# A nanobody against a Paenibacillaceae imine deaminase

The target is a reactive intermediate/imine deaminase from Paenibacillaceae, possibly a single domain of the full protein.

Target sequence: MRKQIIVTDKAPKPSGAYAQAVKLGNMVYVSGTCPFDLETGSVLAPGDVAKQTAIVLDYMKEILEEAGSSLEHVVKVTAFLDDLDGFKAYNEVYSGYFEHEPPARSTVEIVKFPPGMTVEIECIAYMDEEETGH

Starting nanobody (VHH) sequence: QVQLVESGGGLVQAGGSLRLSCAASGFAIKDYLFAWYRQAPGKEREWVAAILSSGDRAKYADSVKGRFTISRDNAKNTVYLQMNSLKPEDTAVYYCYVDTNKPYWGQGTQVTVSA

A model of the two together, with the target as the first chain:
């Protein structure tokens, strides 16, 4: 079994030695996804955790769809916030993306993000067995 | 159609002040997040200041805190960046940004701070 690197122009390009996502077997591992502008690389909606959560989850949806998965197939989310005082605003947006059968989740506060960035999210998802065989 | 037009850039000596304006058209600015970004030659565009959609709440990059002030005038449909105690490191093209249902950028205004 060999890993497959997932690449899409619909999410931020990697700036280092990582992939947007890696696929192995029926599992997809999505890197921490950040609210960066696709053209300039600048942080979008600076300081606004709610808007940034939506941006990140929309990018994550695009990465998952490129891999042949979806938000409905996410089994684990890890979210990193600049400040847990923003948890309520982040969570209200997050809940709209995972209304049914929500994944396991951890949310943590970190020491430092790039200026203006308030949230980064990674996830693990699966693919339907039907796409790999009967 | 959403348009943002920056003005107020120019050449200034270190320690001086400039006030940038971002005139918005095609929408009323009242309830939207606005920000200023800057891009120096050979550098990536970086965030400078934001005024959040909830009115007068503002946030600043550490490099400009205490020196720059973002504000809005809803009657004039304009966002401002007051830049005080300018340094040569502040030399850049400054871009206005609004987040409506998607991001919009202005064309930029040049600020040059001489030693």
């Amino acid at each position: 079994m060999r890993k497959q690197i997932i690449v899409t122009d619909k999410a931020p390009k990697p700036s280092g030695a990582y992939a947007q996502a890696v696929k192995l077997g029926n599992m997809v591992y999505v890197s921490g996804t950040c609210p960066f502008d696709l053209e300039t690389g600048s942080v979008l909606a600076p300081g606004d955790v709610a808007k940034q959560t939506a941006i990140v989850l929309d990018y994550m949806k695009e990465i998952l769809e490129e891999a042949g998965s979806s938000l409905e197939h996410v089994v684990k989310v890890t979210a990193f916030l600049d400040d847990l005082d923003g948890f309520k605003a982040y969570n209200e947006v997050y809940s709209g993306y995972f209304e049914h059968e929500p994944p396991a989740r951890s949310t943590v506060e970190i020491v430092k993000f790039p200026p203006g960035m308030t949230v980064e999210i990674e996830c693990i998802a699966y693919m339907d067995e039907e796409e790999t065989g009967h | 159609q959403v348009q943002l037009v920056e003005s107020g850039g120019g050449l200034v000596q270190a320690g001086g002040s400039l006030r940038l304006s971002c005139a918005a058209s095609g929408f009323a600015i009242k309830d939207y997040l606005f920000a200023w970004y800057r891009q120096a030659p050979g550098k990536e565009r970086e965030w400078v200041a934001a005024i959040l959609s909830s009115g007068d709440r503002a946030k600043y990059a550490d490099s400009v805190k205490g020196r720059f002030t973002i504000s809005r005038d809803n009657a004039k449909n304009t966002v401002y960046l007051q830049m005080n105690s300018l340094k040569p490191e502040d030399t850049a093209v400054y871009y206005c940004y609004v987040d409506t249902n998607k991001p919009y950028w202005g064309q930029g205004t040049q600020v040059t701070v001489s030693a």

The site on the target comprises the loop from Val43 to Asp48, the helix residues Lys51 and Ile55, a patch formed by Asp82, Asp83, Asp85 and Gly86, and the loop residues Lys112, Pro115, Gly116 and Thr118. Numbering is sequential along each chain and follows no antibody scheme.

All structures and outcomes here are computed, and none is measured in a lab. Each round makes one or more replacements in the incumbent, the best nanobody so far.

## The target's Lys51 and the loop before it

Round 1 changes aspartate 99 to glutamate in CDR3. The aspartate lies against the target's Lys51 and forms a salt bridge with it. Modelled in complex with the target, the variant is seemingly a far weaker binder than the incumbent. It has no reliable placement, so its contacts are unknown. Since the charge is unchanged, the extra length may be the problem.

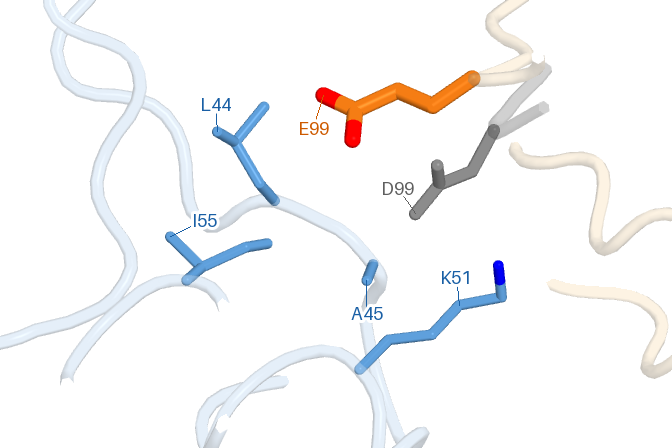
Aspartate 99 to glutamate, overlaid on the incumbent's pose, with the old side chain gray, the new one orange and the target's Leu44, Ala45, Lys51 and Ile55 blue. The close-ups each come from a single predicted structure, whose polar contacts are dashed; the description keeps to bonds found in a majority of the models.

Round 2 changes leucine 33 to lysine, alanine 35 to valine, tyrosine 97 to valine and aspartate 99 to glutamine. On the target, the leucine touches Ala45 and Asp48, the alanine Pro46 and the aspartate Lys51, while the tyrosine covers Leu44 and Ala45 and hydrogen bonds to the Ala45 backbone. The predicted interaction suffers greatly, and no dependable complex emerges. Valine cannot make the tyrosine's hydrogen bond, nor glutamine a salt bridge, but the effects cannot be separated.

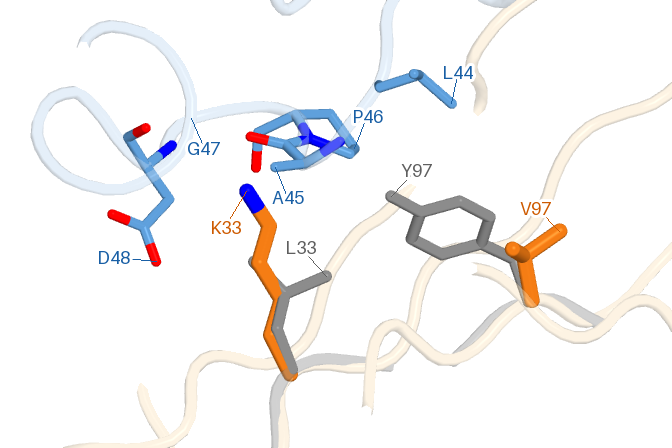
Leucine 33 to lysine and tyrosine 97 to valine, overlaid on the incumbent's pose beside target residues Leu44 to Asp48.

Round 3 changes aspartate 99 to glycine, again replacing the partner of the target's Lys51. Predicted binding comes out far weaker than for the incumbent, with the nanobody's position uncertain. Glycine removes the charge and loosens the backbone, and either could matter.

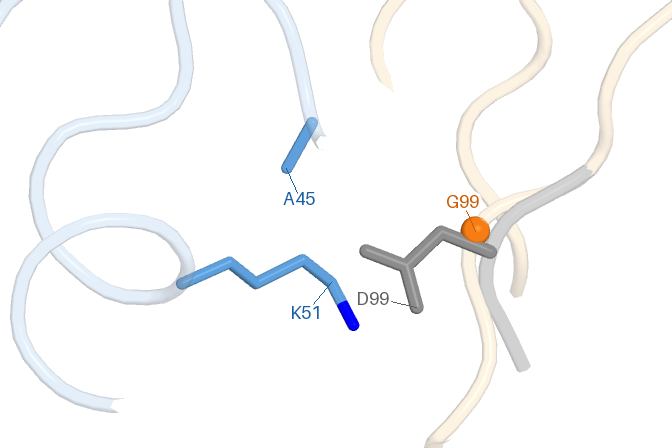
Aspartate 99 to glycine, overlaid on the incumbent's pose near the target's Ala45 and Lys51.

Round 4 changes alanine 35 to tryptophan in CDR1, where the alanine's methyl group meets the target's Pro46. The modelled variant appears to be a much weaker binder and finds no convincing fit. A bulky indole probably takes up the space that the proline needs.

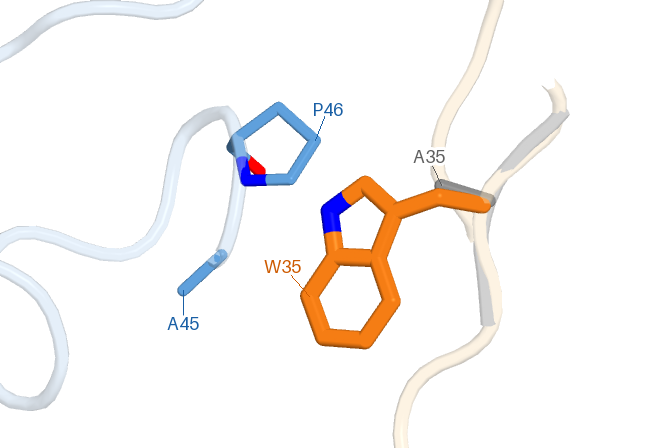
Alanine 35 to tryptophan, overlaid on the incumbent's pose near the target's Ala45 and Pro46.

## The edges of CDR1 and CDR3

Round 5 changes tyrosine 32 to asparagine and asparagine 101 to aspartate. Neither original residue keeps a steady contact with the target. The predicted interaction benefits, and the variant becomes the incumbent. The new residues make no lasting contact either, although the binder's Leu52 now rests on the target's Gly47. The effect may be indirect, through loop shape, and cannot be assigned to either replacement alone.

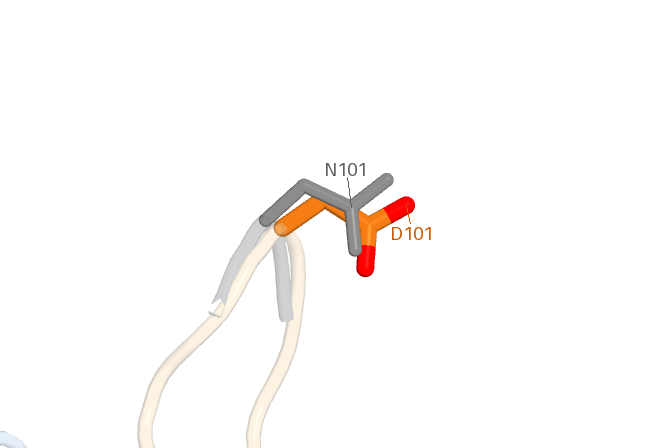
Asparagine 101 to aspartate, with no target residue close enough to draw.

## The face over the target's Leu44, Ala45 and Pro46

Round 6 changes tyrosine 97 to histidine in CDR3. The tyrosine now lies along the target's Leu44, Ala45 and Pro46, still hydrogen bonded to the Ala45 backbone. With histidine, computed binding comes out far weaker than for the incumbent, and there is no trustworthy pose. Histidine is aromatic and can donate a hydrogen bond, but it is probably too short to reach where the tyrosine hydroxyl does.

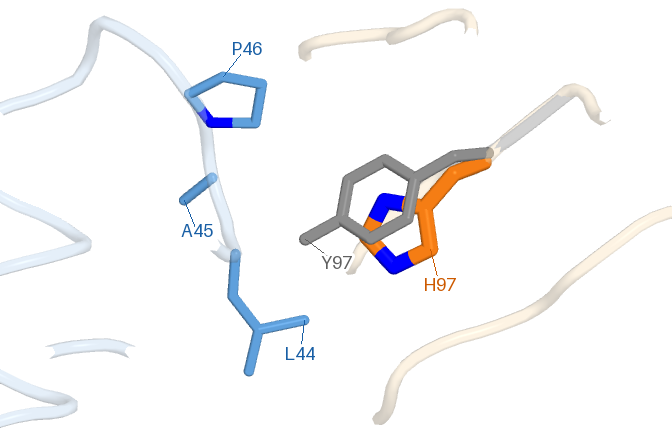
Tyrosine 97 to histidine, overlaid on the incumbent's pose near the target's Leu44, Ala45 and Pro46.

Round 7 changes leucine 33 to valine and aspartate 99 to tyrosine. The leucine touches the target's Ala45, Pro46 and Asp48, and the aspartate its Lys51. Modelled with the target, this variant is seemingly a weaker binder. Its Val33 reaches only the target's Asp48, while its Tyr99 covers the target's Leu44, Ala45 and Ile55. The binder's Leu52 also meets the target's Asp48, and its Lys59 gains a salt bridge to the target's Asp82. However, the binder's Tyr37, Ala50 and Tyr97 let go of the target's Ser42, Pro46 and Leu44 respectively, which may outweigh the gains.

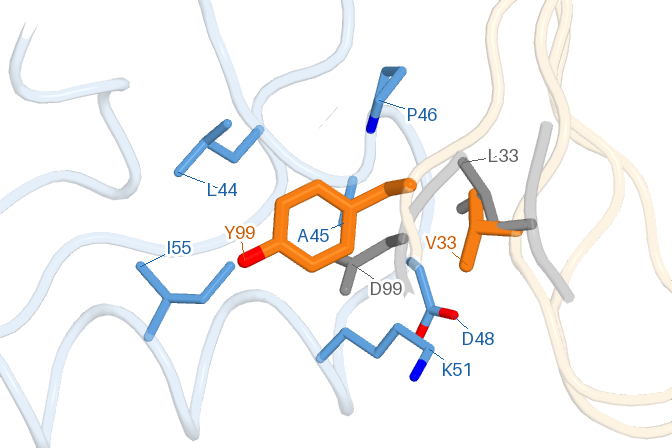
Leucine 33 to valine and aspartate 99 to tyrosine, with the target's Leu44, Ala45, Pro46, Asp48, Lys51 and Ile55.

Round 8 changes leucine 33 to serine and aspartate 99 to asparagine, starting from the same contacts with the target's loop and Lys51. The computed interaction suffers badly, leaving no well-defined complex. Serine gives up hydrophobic surface and asparagine gives up charge, so either or both may be responsible.

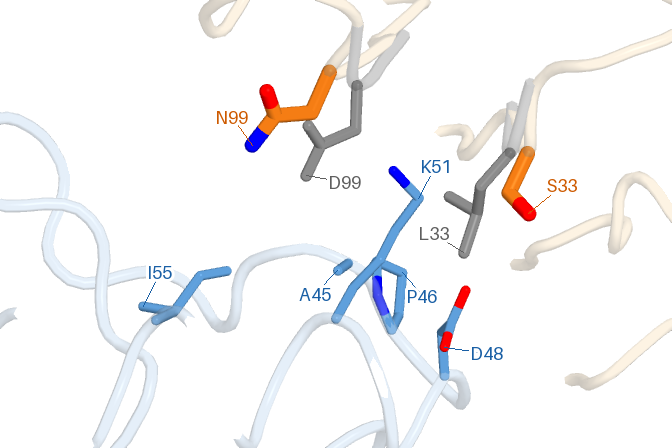
Leucine 33 to serine and aspartate 99 to asparagine, overlaid on the incumbent's pose near the target's Ala45, Pro46, Asp48 and Lys51.

Round 9 changes leucine 33 to arginine, tyrosine 97 to lysine, aspartate 99 to leucine and proline 103 to aspartate. The proline sits against the target's Leu44, and the others cover its loop and Lys51 as before. Predicted binding comes out far weaker than for the incumbent, with no reliable placement. Putting several charges against a largely nonpolar stretch is plausibly costly, since they must shed water to fit.

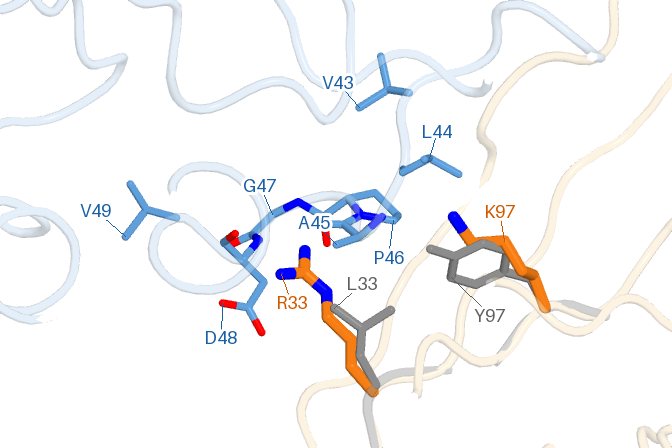
Leucine 33 to arginine and tyrosine 97 to lysine, overlaid on the incumbent's pose beside target residues Val43 to Val49.

Round 10 changes only aspartate 99 to tyrosine, opposite the target's Lys51. In the modelled complex, the variant seems a weaker binder. The ring contacts the target's Leu44, Ala45, Lys51 and Ile55, and the binder's Leu52 reaches the target's Asp48. Meanwhile the binder's Ala35 and Ala50 lose the target's Pro46, and its Tyr37 loses the target's Ser42. In this background, fitting the ring seems to pull the neighbouring surface off the loop.

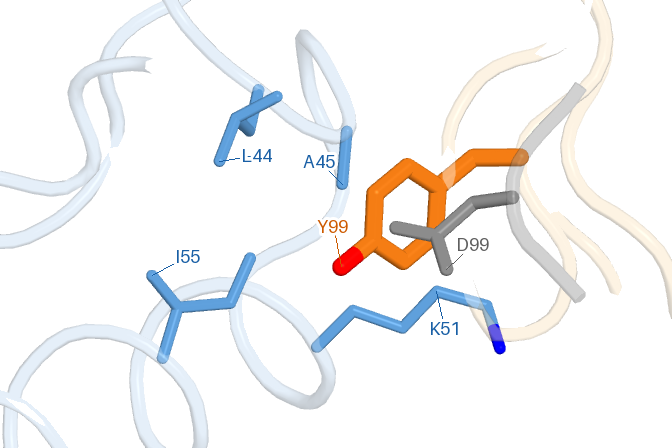
Aspartate 99 to tyrosine, with the target's Leu44, Ala45, Lys51 and Ile55.

## CDR2 and the target's Pro46 and Gly47

Round 11 changes leucine 33 to methionine, leucine 52 to isoleucine, lysine 59 to asparagine and tyrosine 97 to methionine. The binder's Leu52 and Lys59 touch the target's Gly47, the lysine also bonding to its backbone, and the other two lie along the same loop. The predicted interaction suffers severely, and the pose is uncertain. Lost backbone hydrogen bonds are a possible cause, though no replacement is isolated.

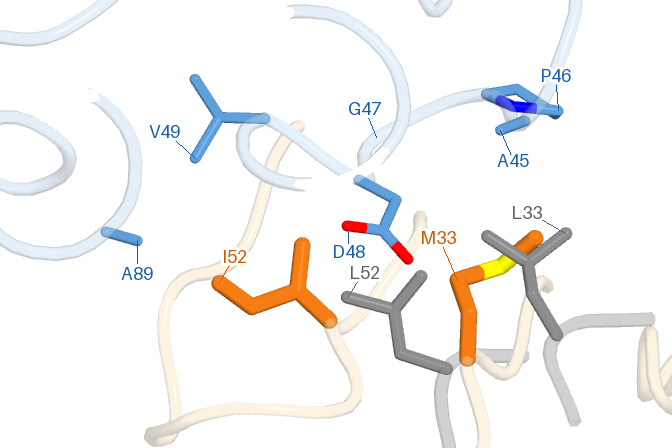
Leucine 33 to methionine and leucine 52 to isoleucine, with target residues Ala45 to Val49 and Ala89.

Round 12 changes alanine 50 to phenylalanine. This CDR2 alanine touches the target's Pro46. With phenylalanine, binding is expected to be far weaker than for the incumbent, and no credible arrangement is found. As at binder position 35, a large ring probably crowds the proline out.

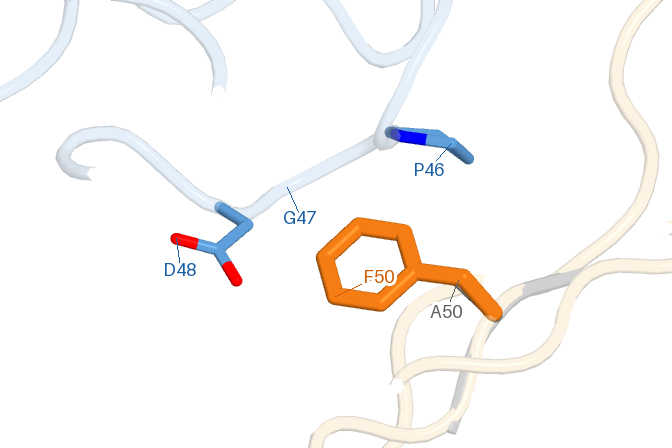
Alanine 50 to phenylalanine, overlaid on the incumbent's pose near the target's Pro46, Gly47 and Asp48.

Round 13 changes leucine 33 to aspartate, alanine 35 to leucine, alanine 50 to glycine and tyrosine 97 to arginine. Each original residue touches the target's Pro46. The variant is modelled as a far weaker binder, without a dependable pose. The proline's surroundings change in both shape and polarity, and the new aspartate may also repel the target's Asp48.

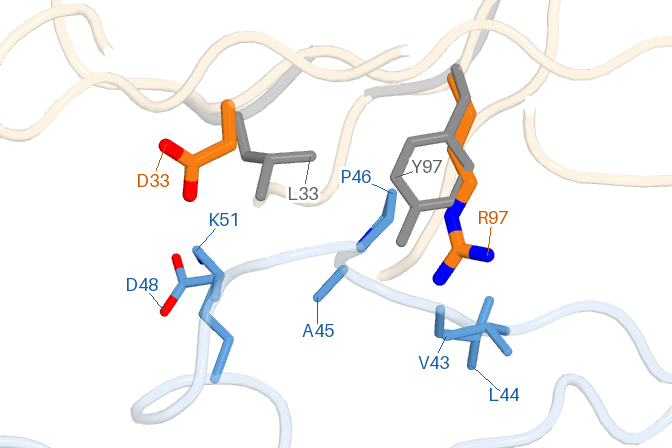
Leucine 33 to aspartate and tyrosine 97 to arginine, overlaid on the incumbent's pose near the target's Val43 to Pro46, Asp48 and Lys51.

## CDR1 and CDR3 beside the target's helix

Round 14 changes leucine 33 to valine, phenylalanine 34 to methionine, aspartate 99 to tyrosine and threonine 100 to leucine. On the target, the original leucine touches Ala45, Pro46 and Asp48, the aspartate touches Lys51, and the threonine grazes that lysine. The phenylalanine has no steady contact. The predicted interaction benefits, and all four replacements pass into the new incumbent.

The nanobody shifts on the target. Its Tyr99 covers the target's Leu44, Ala45 and Ile55 and uses its own backbone to hydrogen bond with the target's Lys51. Its Val33 touches the target's Asp48, its Leu100 only brushes the lysine, and its Met34 makes no lasting contact. The binder's Asn32 gains a hydrogen bond to the same lysine, and its Arg57 and Lys59 form salt bridges with the target's Asp83 and Asp82 respectively. In exchange, its Ala35 leaves the target's Pro46, and its Tyr37 loses the target's Ser42 and Val43.

This variant differs from that of round 7 only by the binder's Met34 and Leu100, so one or both turn a predicted loss into a gain. They may shape the loops so that the tyrosine fits better.

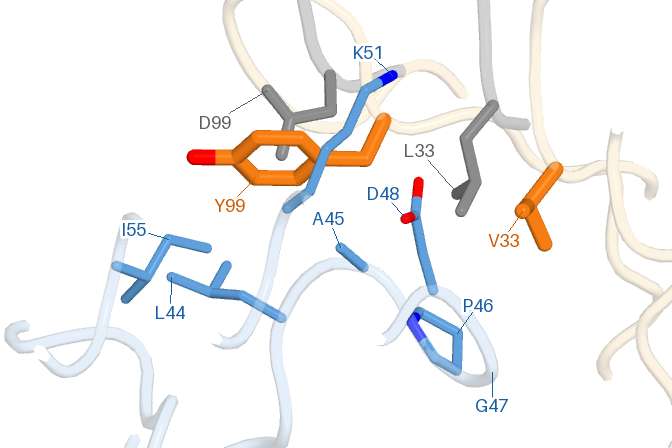
Aspartate 99 to tyrosine and leucine 33 to valine, with target residues Leu44 to Asp48, Lys51 and Ile55.

Round 15 changes asparagine 32 to serine, leucine 52 to glutamate, tyrosine 97 to isoleucine and tyrosine 99 to phenylalanine. On the target, the asparagine bonds to Lys51, the leucine grazes Gly47, the first tyrosine holds Pro46 and the Ala45 backbone, and the second engages Leu44, Ala45, Lys51 and Ile55. Computed binding comes out far weaker than for the incumbent, with no reliable pose. Losing the binder's Tyr97 is a likely contributor, given round 6, but the other replacements may share the cost.

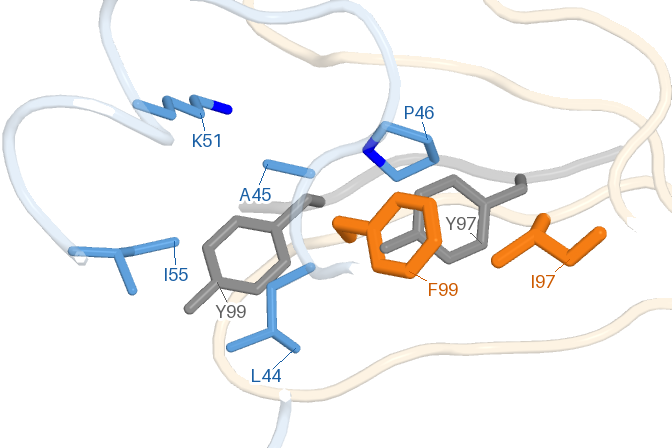
Tyrosine 99 to phenylalanine and tyrosine 97 to isoleucine, overlaid on the incumbent's pose near the target's Leu44 to Pro46, Lys51 and Ile55.

## CDR2 and the outer part of CDR1

Round 16 changes alanine 50 to leucine. The alanine now only skims the target's Pro46 and Gly47. Modelled in complex, the variant is seemingly a far weaker binder. The leucine does press against both residues, but the binder's framework Trp47 loses the target's Pro46 and Gly116. The added bulk apparently acts as a wedge, gaining its own contact at the tryptophan's expense.

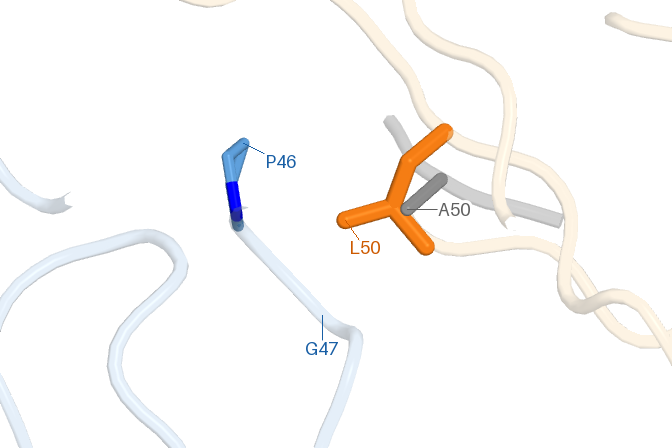
Alanine 50 to leucine, with the target's Pro46 and Gly47.

Round 17 changes isoleucine 29 to phenylalanine, at a CDR1 position with no steady target contact. The predicted interaction benefits, and the replacement is carried forward. The phenylalanine makes no lasting contact either, so the contacts do not explain the gain. It may help support CDR1 from within.

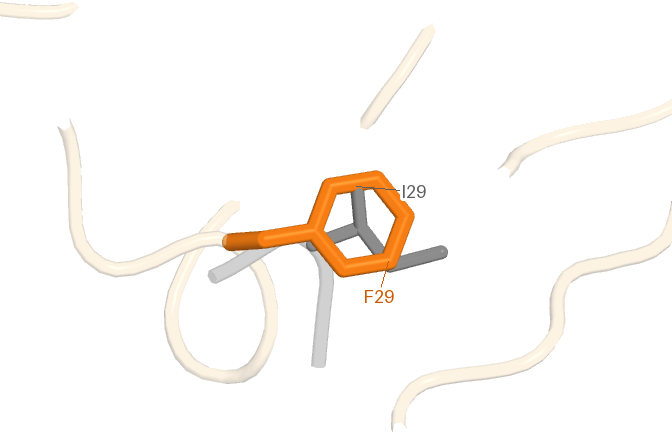
Isoleucine 29 to phenylalanine, with no target residue close enough to draw.

Round 18 changes arginine 57 to isoleucine and tyrosine 97 to valine. In this incumbent the arginine rests on the target's Asp85, and the tyrosine holds the target's Pro46 and Ala45 backbone. Predicted binding comes out far weaker than for the incumbent. The isoleucine still touches that aspartate, but the valine has no steady partner, and the binder's Tyr99 and Pro103 lose the target's Ile55 and Leu44 respectively. The losses cluster in CDR3, which suggests the missing tyrosine as the main cause without isolating it.

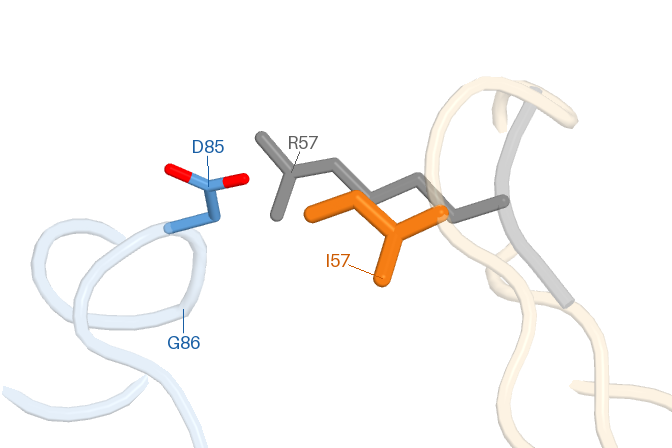
Arginine 57 to isoleucine, with the target's Asp85 and Gly86.

## The whole interface

The best design is the incumbent from round 17, carrying Phe29, Asn32, Val33, Met34, Tyr99, Leu100 and Asp101. It is predicted to bind far better than the starting nanobody, and its interface is modelled with confidence.

Final sequence: QVQLVESGGGLVQAGGSLRLSCAASGFAFKDNVMAWYRQAPGKEREWVAAILSSGDRAKYADSVKGRFTISRDNAKNTVYLQMNSLKPEDTAVYYCYVYLDKPYWGQGTQVTVSA

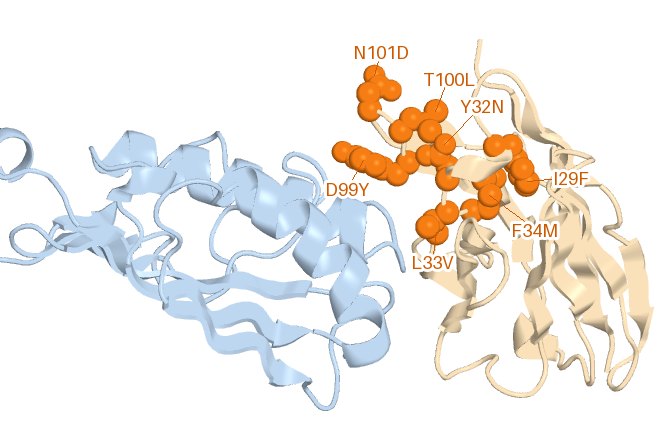
The final complex, with the target pale blue, the binder pale orange and the side chains that differ from the start as orange spheres.

The predictions favor a binder that holds the target's loop around Pro46 with aromatic and other nonpolar side chains. The binder's Tyr97 bonds to the target's Ala45 backbone, and every variant lacking it fares far worse. Its framework Tyr37 and Trp47 meet the target's Pro46, the tryptophan also covering the target's Pro115 and Gly116, while its Pro103 touches the target's Leu44.

At binder position 99, they favor tyrosine over the target's Leu44, Ala45 and Ile55, but only in the combination with Val33, Met34 and Leu100. Otherwise aspartate does better than each single replacement tried. Around the rim, the favored design pairs the binder's Asn32, Arg57, Lys59 and Asp62 with the target's Lys51, Asp85, Asp82 and Lys112 respectively, the last two pairs as salt bridges.

The predictions also favor keeping binder positions 35 and 50 small and, less certainly, position 33 aliphatic. They argue against bulk beside the target's Pro46 and against new charges over the nonpolar part of its loop. Positions with little or no target contact, such as the binder's Phe29, deserve attention too, since every predicted improvement includes a replacement of that kind.